# Fitting a helical minibinder to a DUF538 surface

How can one binder cover exposed hydrophobic side chains while also satisfying the charges beside them? This site on a DUF538 domain-containing protein from Pentapetalae, built mostly from strands, places leucine, isoleucine and phenylalanine next to lysine, arginine and glutamate. Burial suits the first group, but it costs the second group water that polar partners must replace.

The target sequence is: MSAVTEEIKASATEVYHGNEMCQIKSKFILREMGLPNGLLPLKDMEECGYVKETGFVWLKQKKRTDHTFQKIGKLTSYANEVTAVIEKGKIKKLTGVKTKELLFWIKLSDIYVDDPPTGKITFKTPTGLYRTFPTSAFEIEGCEEPSGQVKEV

The starting minibinder, 88 residues long, is: DLQLRRRILKIMKLVLGASAAVDKHREASKKGKLKLLKKVLRELNSIKYKIQNTYKRKKTMTKKEVEKFSRETEKKIKEIIKWIKENQ

All structures here are predicted, and effects on binding are judged from the scores of those modelled interfaces, with nothing measured. Every mutation is in the binder, and each mutant is compared with the template, meaning the best design so far.

## 1. A20R+I81T

What happens with A20R in helix 1 and I81T in helix 3?

The mutant is about level with the template by the score and is not kept. A20 rests against target R131. R20 keeps that contact and adds a hydrogen bond to the backbone of target Y130, but it also brings two positive charges together, which may cancel the gain. Position 81 has no steady target contact in either form.

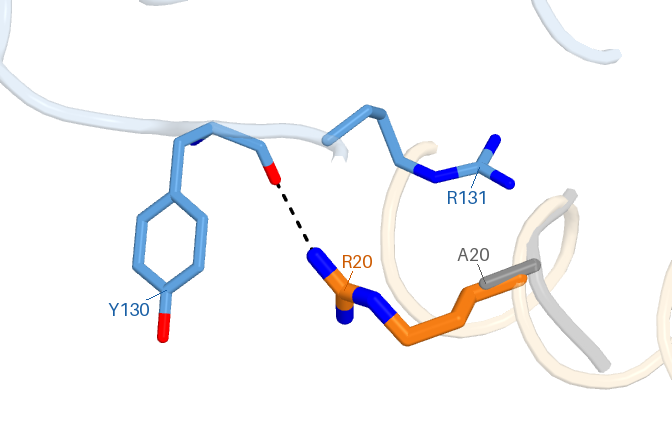
A20R beside target Y130 and R131, with the old side chain gray, the new one orange and target residues blue. Only one of the repeated predictions is pictured each time, with dashes for its possible hydrogen bonds; a bond that most other predictions lack is treated as absent in the text.

## 2. A18L+W83M

How does the design fare with A18L in helix 1 and W83M in helix 3?

It is inferior by the score. In the template, A18 grazes target L102 and W83 lies against target L103. The mutant cannot be placed reliably, so the cause is uncertain: leucine may crowd the edge of the interface, or methionine may cover less than the broad tryptophan ring.

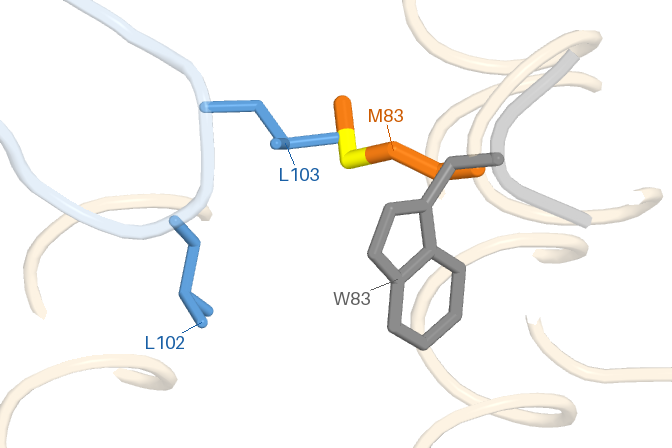
W83M in an overlay with target L102 and L103.

## 3. L9S+V15A

What follows from shortening two helix 1 side chains through L9S+V15A?

By the score, the result is inferior. L9 meets target L129, while V15 sits against target E101 and F104. The new contacts are uncertain, but both mutations remove nonpolar bulk and probably leave the target's hydrophobic residues less well covered.

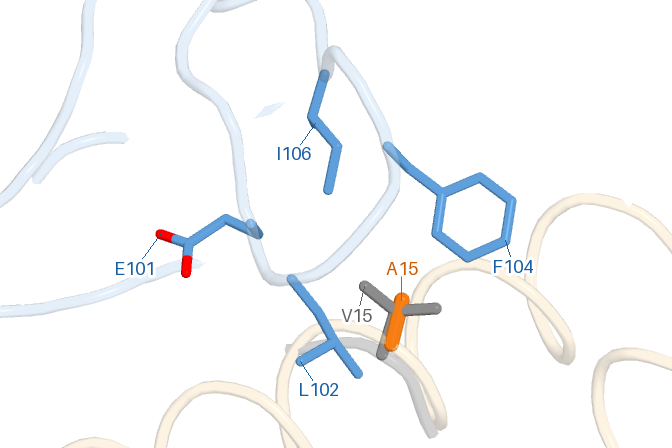
V15A near target E101, L102, F104 and I106.

## 4. K33S+I80Y

What does K33S in a loop do alongside I80Y in helix 3?

This pair is inferior to the template by the score. K33 leans on target L102, and I80 on target F104. With no dependable model of the mutant complex, one can only infer that serine lacks lysine's reach or that tyrosine fits poorly in isoleucine's space.

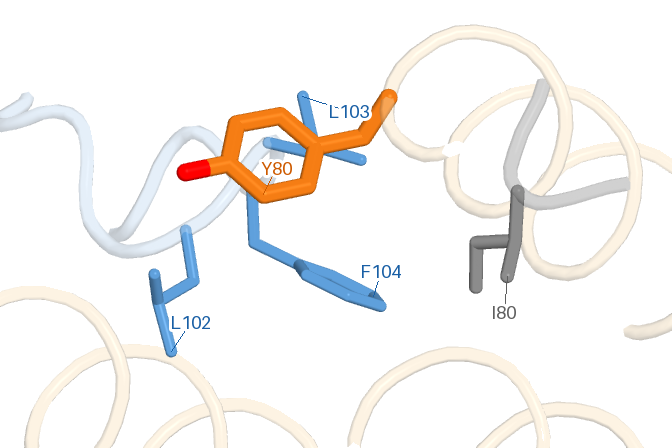
I80Y overlaid beside target L102, L103 and F104.

## 5. D23F+K33H

How do two new rings, from D23F in helix 1 and K33H in the loop, affect the design?

They leave it inferior by the score. D23 forms salt bridges with target K74 and R131, despite the like charge of target E101 nearby. Phenylalanine cannot make those bridges, and histidine may alter the contact of K33 with target L102. Either could matter, as the mutant's placement is unresolved.

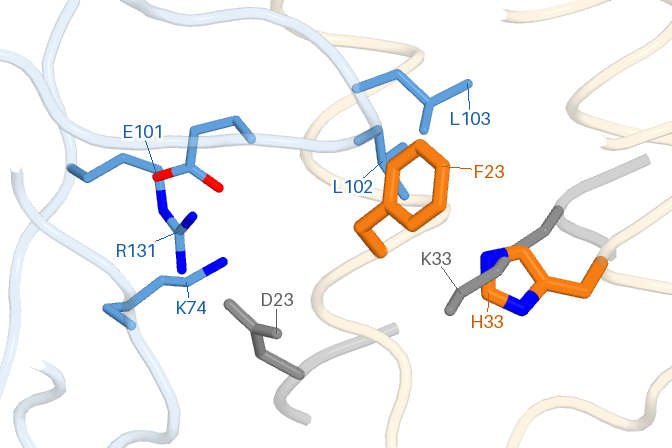
D23F+K33H in an overlay with target K74, E101, L102, L103 and R131.

## 6. S19K+A20N

What if neighbouring small residues in helix 1 grow through S19K+A20N?

The mutant is far inferior by the score. S19 hydrogen-bonds to target K74 and E101 and nestles against target L102, while A20 touches target R131. No trustworthy arrangement emerges for the mutant. Lysine is plausibly too long for the serine's niche and may repel target K74, though asparagine could contribute too.

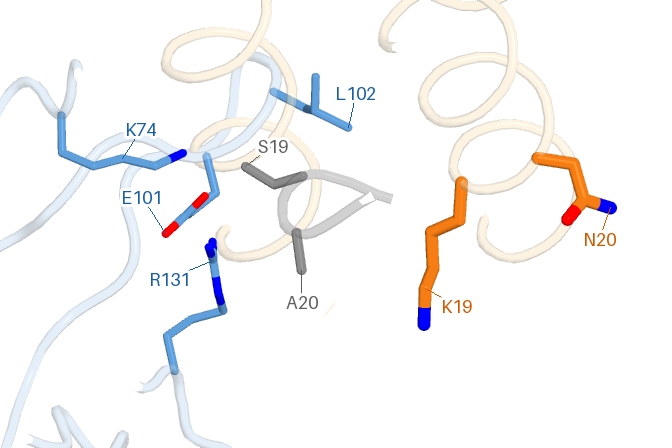
S19K+A20N overlaid near target K74, E101, L102 and R131.

## 7. D23F+L44Q

Does D23F behave differently when paired with L44Q in helix 2?

This combination is far inferior to the template by the score. It again removes the carboxylate that bridges target K74 and R131, and its binding geometry is uncertain. L44 only brushes target F104, so any further harm from glutamine might come from disturbing the packing of the binder's own helices.

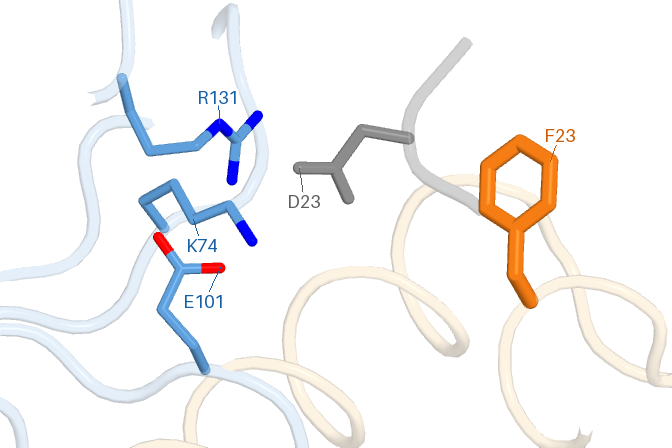
D23F in an overlay with target K74, E101 and R131.

## 8. R26L+I80V

What comes of R26L in helix 1 together with I80V in helix 3?

The score marks this mutant as inferior. R26 hydrogen-bonds to the backbone of target K71, which a leucine side chain cannot do. Valine is one carbon smaller than I80 and may reach target F104 less well. Both explanations are tentative, since the new contacts cannot be read reliably.

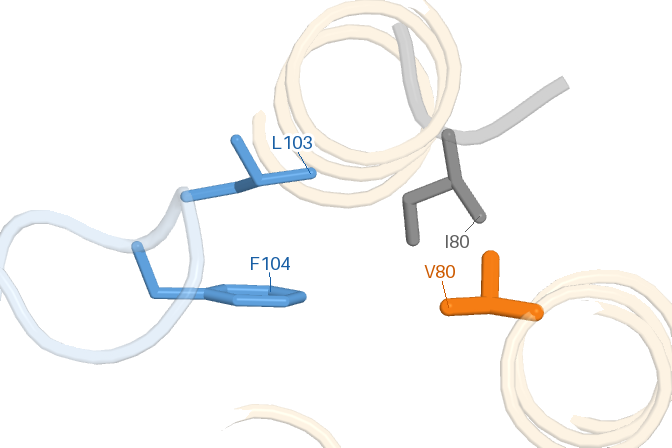
I80V overlaid beside target L103 and F104.

## 9. A18G+D23N

How does helix 1 respond to A18G+D23N?

The design becomes far inferior by the score. Asparagine keeps roughly the shape of D23 but lacks the charge that pairs with target K74 and R131, suggesting that the charge matters. However, glycine removes the methyl group near target L102 and tends to loosen helices. The mutant has no clear docking position, and the two effects cannot be separated.

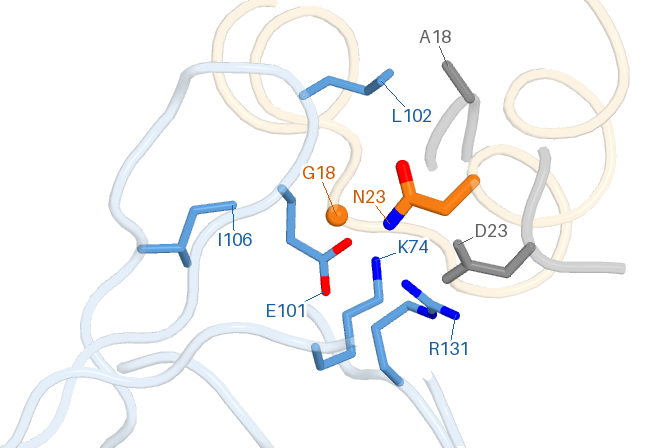
A18G+D23N in an overlay with target K74, E101, L102, I106 and R131.

## 10. S19Q+A20M

What about longer, uncharged side chains in helix 1, as in S19Q+A20M?

They prove inferior by the score. Glutamine can form hydrogen bonds, but its amide may overshoot the spot where S19 meets target K74 and E101. Methionine also adds bulk where A20 touches target R131. The prediction is too uncertain to show where either settles.

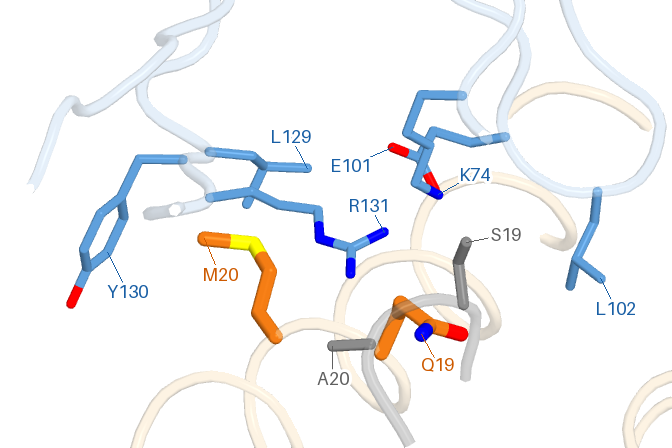
S19Q+A20M near target K74, E101, L102, L129, Y130 and R131.

## 11. K13E+S19Q

Where does S19Q lead when its helix 1 partner is K13E?

It again gives a mutant that is inferior by the score, with no secure placement. K13 lies along target L129, probably through its hydrocarbon stem, which is shorter in glutamate. Every mutant that lengthens S19 fares poorly, consistent with a tight niche, although each carries a second mutation.

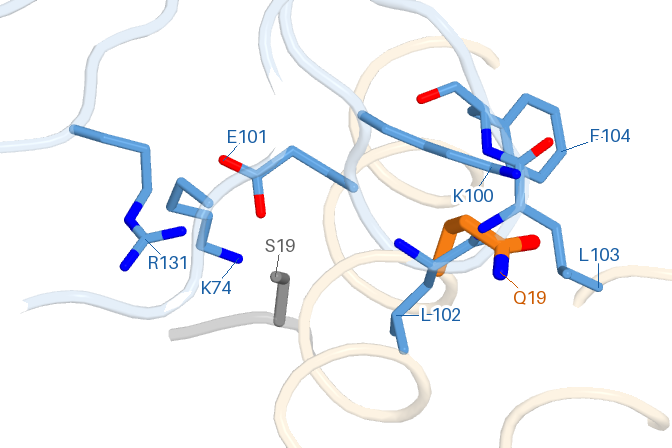
S19Q overlaid among target residues including K74, E101, L102 and R131.

## 12. L9Y+L16D

What is the effect of replacing two helix 1 leucines through L9Y+L16D?

By the score, the mutant is far inferior. L16 sits centrally among target E101, I106, L129 and R131. The altered complex is poorly defined, but aspartate there would likely bury a negative charge beside hydrophobic residues and a glutamate. Tyrosine may also fit target L129 less well than L9 does.

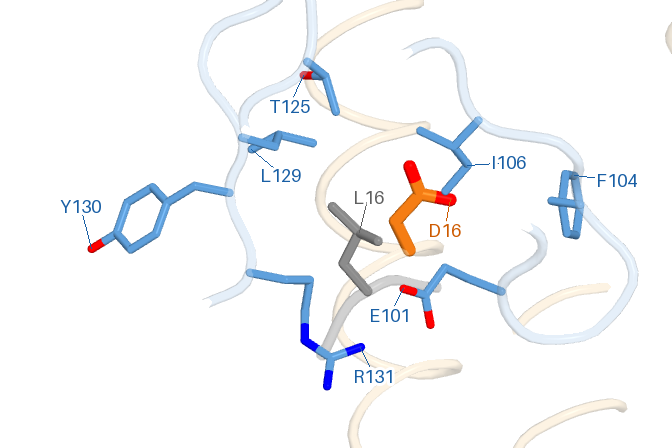
L16D overlaid among target residues including E101, I106, L129 and R131.

## 13. L37S+Q52Y

What happens with L37S in a loop and Q52Y in helix 2?

The mutant is far superior by the score and becomes the template. L37 touches target L103, whereas S37 has no steady target contact, and neither does Q52 or Y52. Direct contacts therefore do not explain the gain.

Elsewhere, binder R26 gains a hydrogen bond to the backbone of target Q70, and binder K48 comes against target F104. Binder V15, A20 and V40 lose their contacts with target E101, R131 and F104, respectively. The binder may be settling differently around the site, but neither mutation can be credited alone.

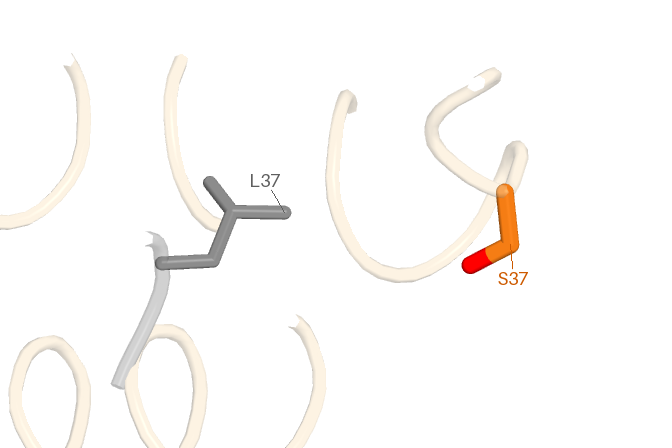
L37S in an overlay, with no target residue close enough to be drawn.

## 14. V22F+K48A

With L37S+Q52Y in place, what do V22F in helix 1 and K48A in helix 2 do?

Together they are superior by the score, and both are carried forward. V22 scarcely reaches target L102, while the larger F22 packs against it. K48 contacts target F104 and hydrogen-bonds to the backbone of target L103; A48 gives up both and only skims target L102.

Binder Y55 now meets target F104, and binder V15 gains contacts with target E101 and L102, while binder R26 loses its bond to target Q70. Fuller hydrophobic cover may outweigh the lost hydrogen bonds, though each mutation's share is unknown.

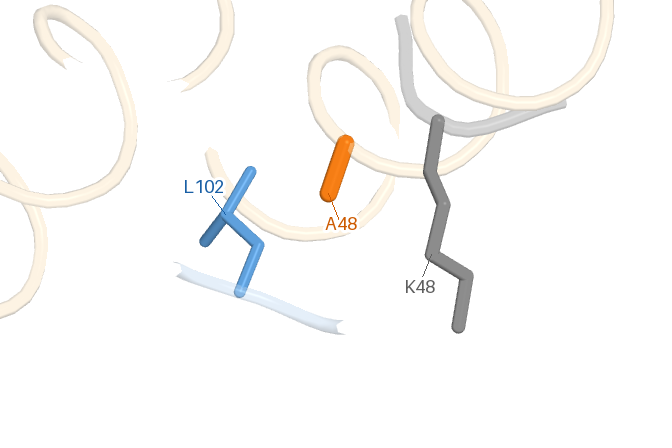
K48A overlaid beside target L102.

## 15. L16R+A18W

How does this template take L16R+A18W in helix 1?

The result is far inferior by the score and is not kept. Arginine puts a positive charge where L16 covers target I106 and L129, close to target R131. Tryptophan adds a large ring where A18 just reaches target L102. No reliable fit is predicted, but charge burial and crowding are both plausible causes.

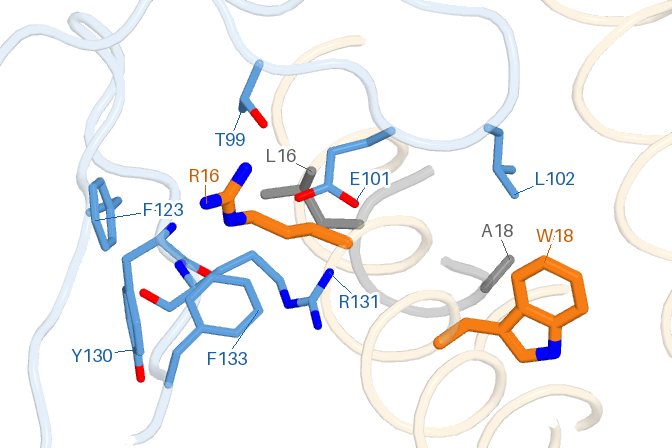
L16R+A18W overlaid among target residues including E101, L102, Y130 and R131.

## Which design comes out best?

The best design carries V22F+L37S+K48A+Q52Y. It is far superior to the start by the score, and its interface is predicted with confidence.

Its sequence is: DLQLRRRILKIMKLVLGASAAFDKHREASKKGKLKLSKKVLRELNSIAYKIYNTYKRKKTMTKKEVEKFSRETEKKIKEIIKWIKENQ

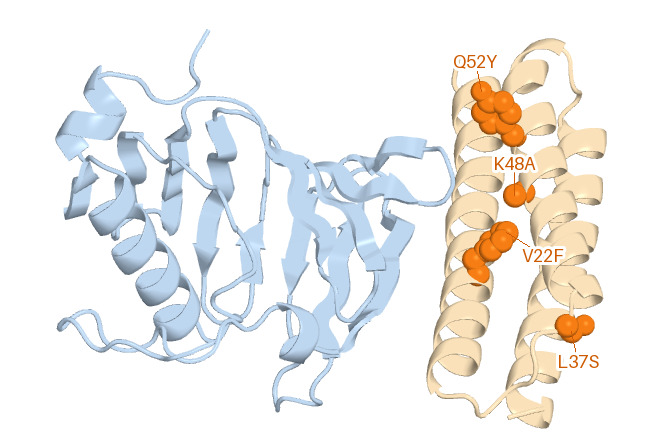
The final complex, with the target pale blue, the binder pale orange and the side chains of V22F+L37S+K48A+Q52Y as orange spheres.

## What does this target want from a binder?

The predictions favor an interface carried by helix 1, with a mostly nonpolar face. Binder L9 and K13 cover target L129, M12 covers target F104 and I106, and V15 meets target E101, L102 and F104, with binder L16 at the centre. Aromatic rings complete the cover: binder F22 on target L102 and, from helix 2, Y55 on target F104.

For the charged patch, the models favor a small hydrogen-bonding side chain, S19, next to target K74 and E101, and a carboxylate, D23, bridging target K74 and R131. They also favor the pair S37 and Y52, so positions without steady target contacts deserve attention too.

The predictions argue against a charge of either sign at binder position 16, a long side chain at 19, or loss of the negative charge at 23. Mutants that trim L9 and V15, or replace A18 or I80, also fare poorly. Because all mutations come in pairs, these cautions are inferences, firmest where different replacements at one position point the same way.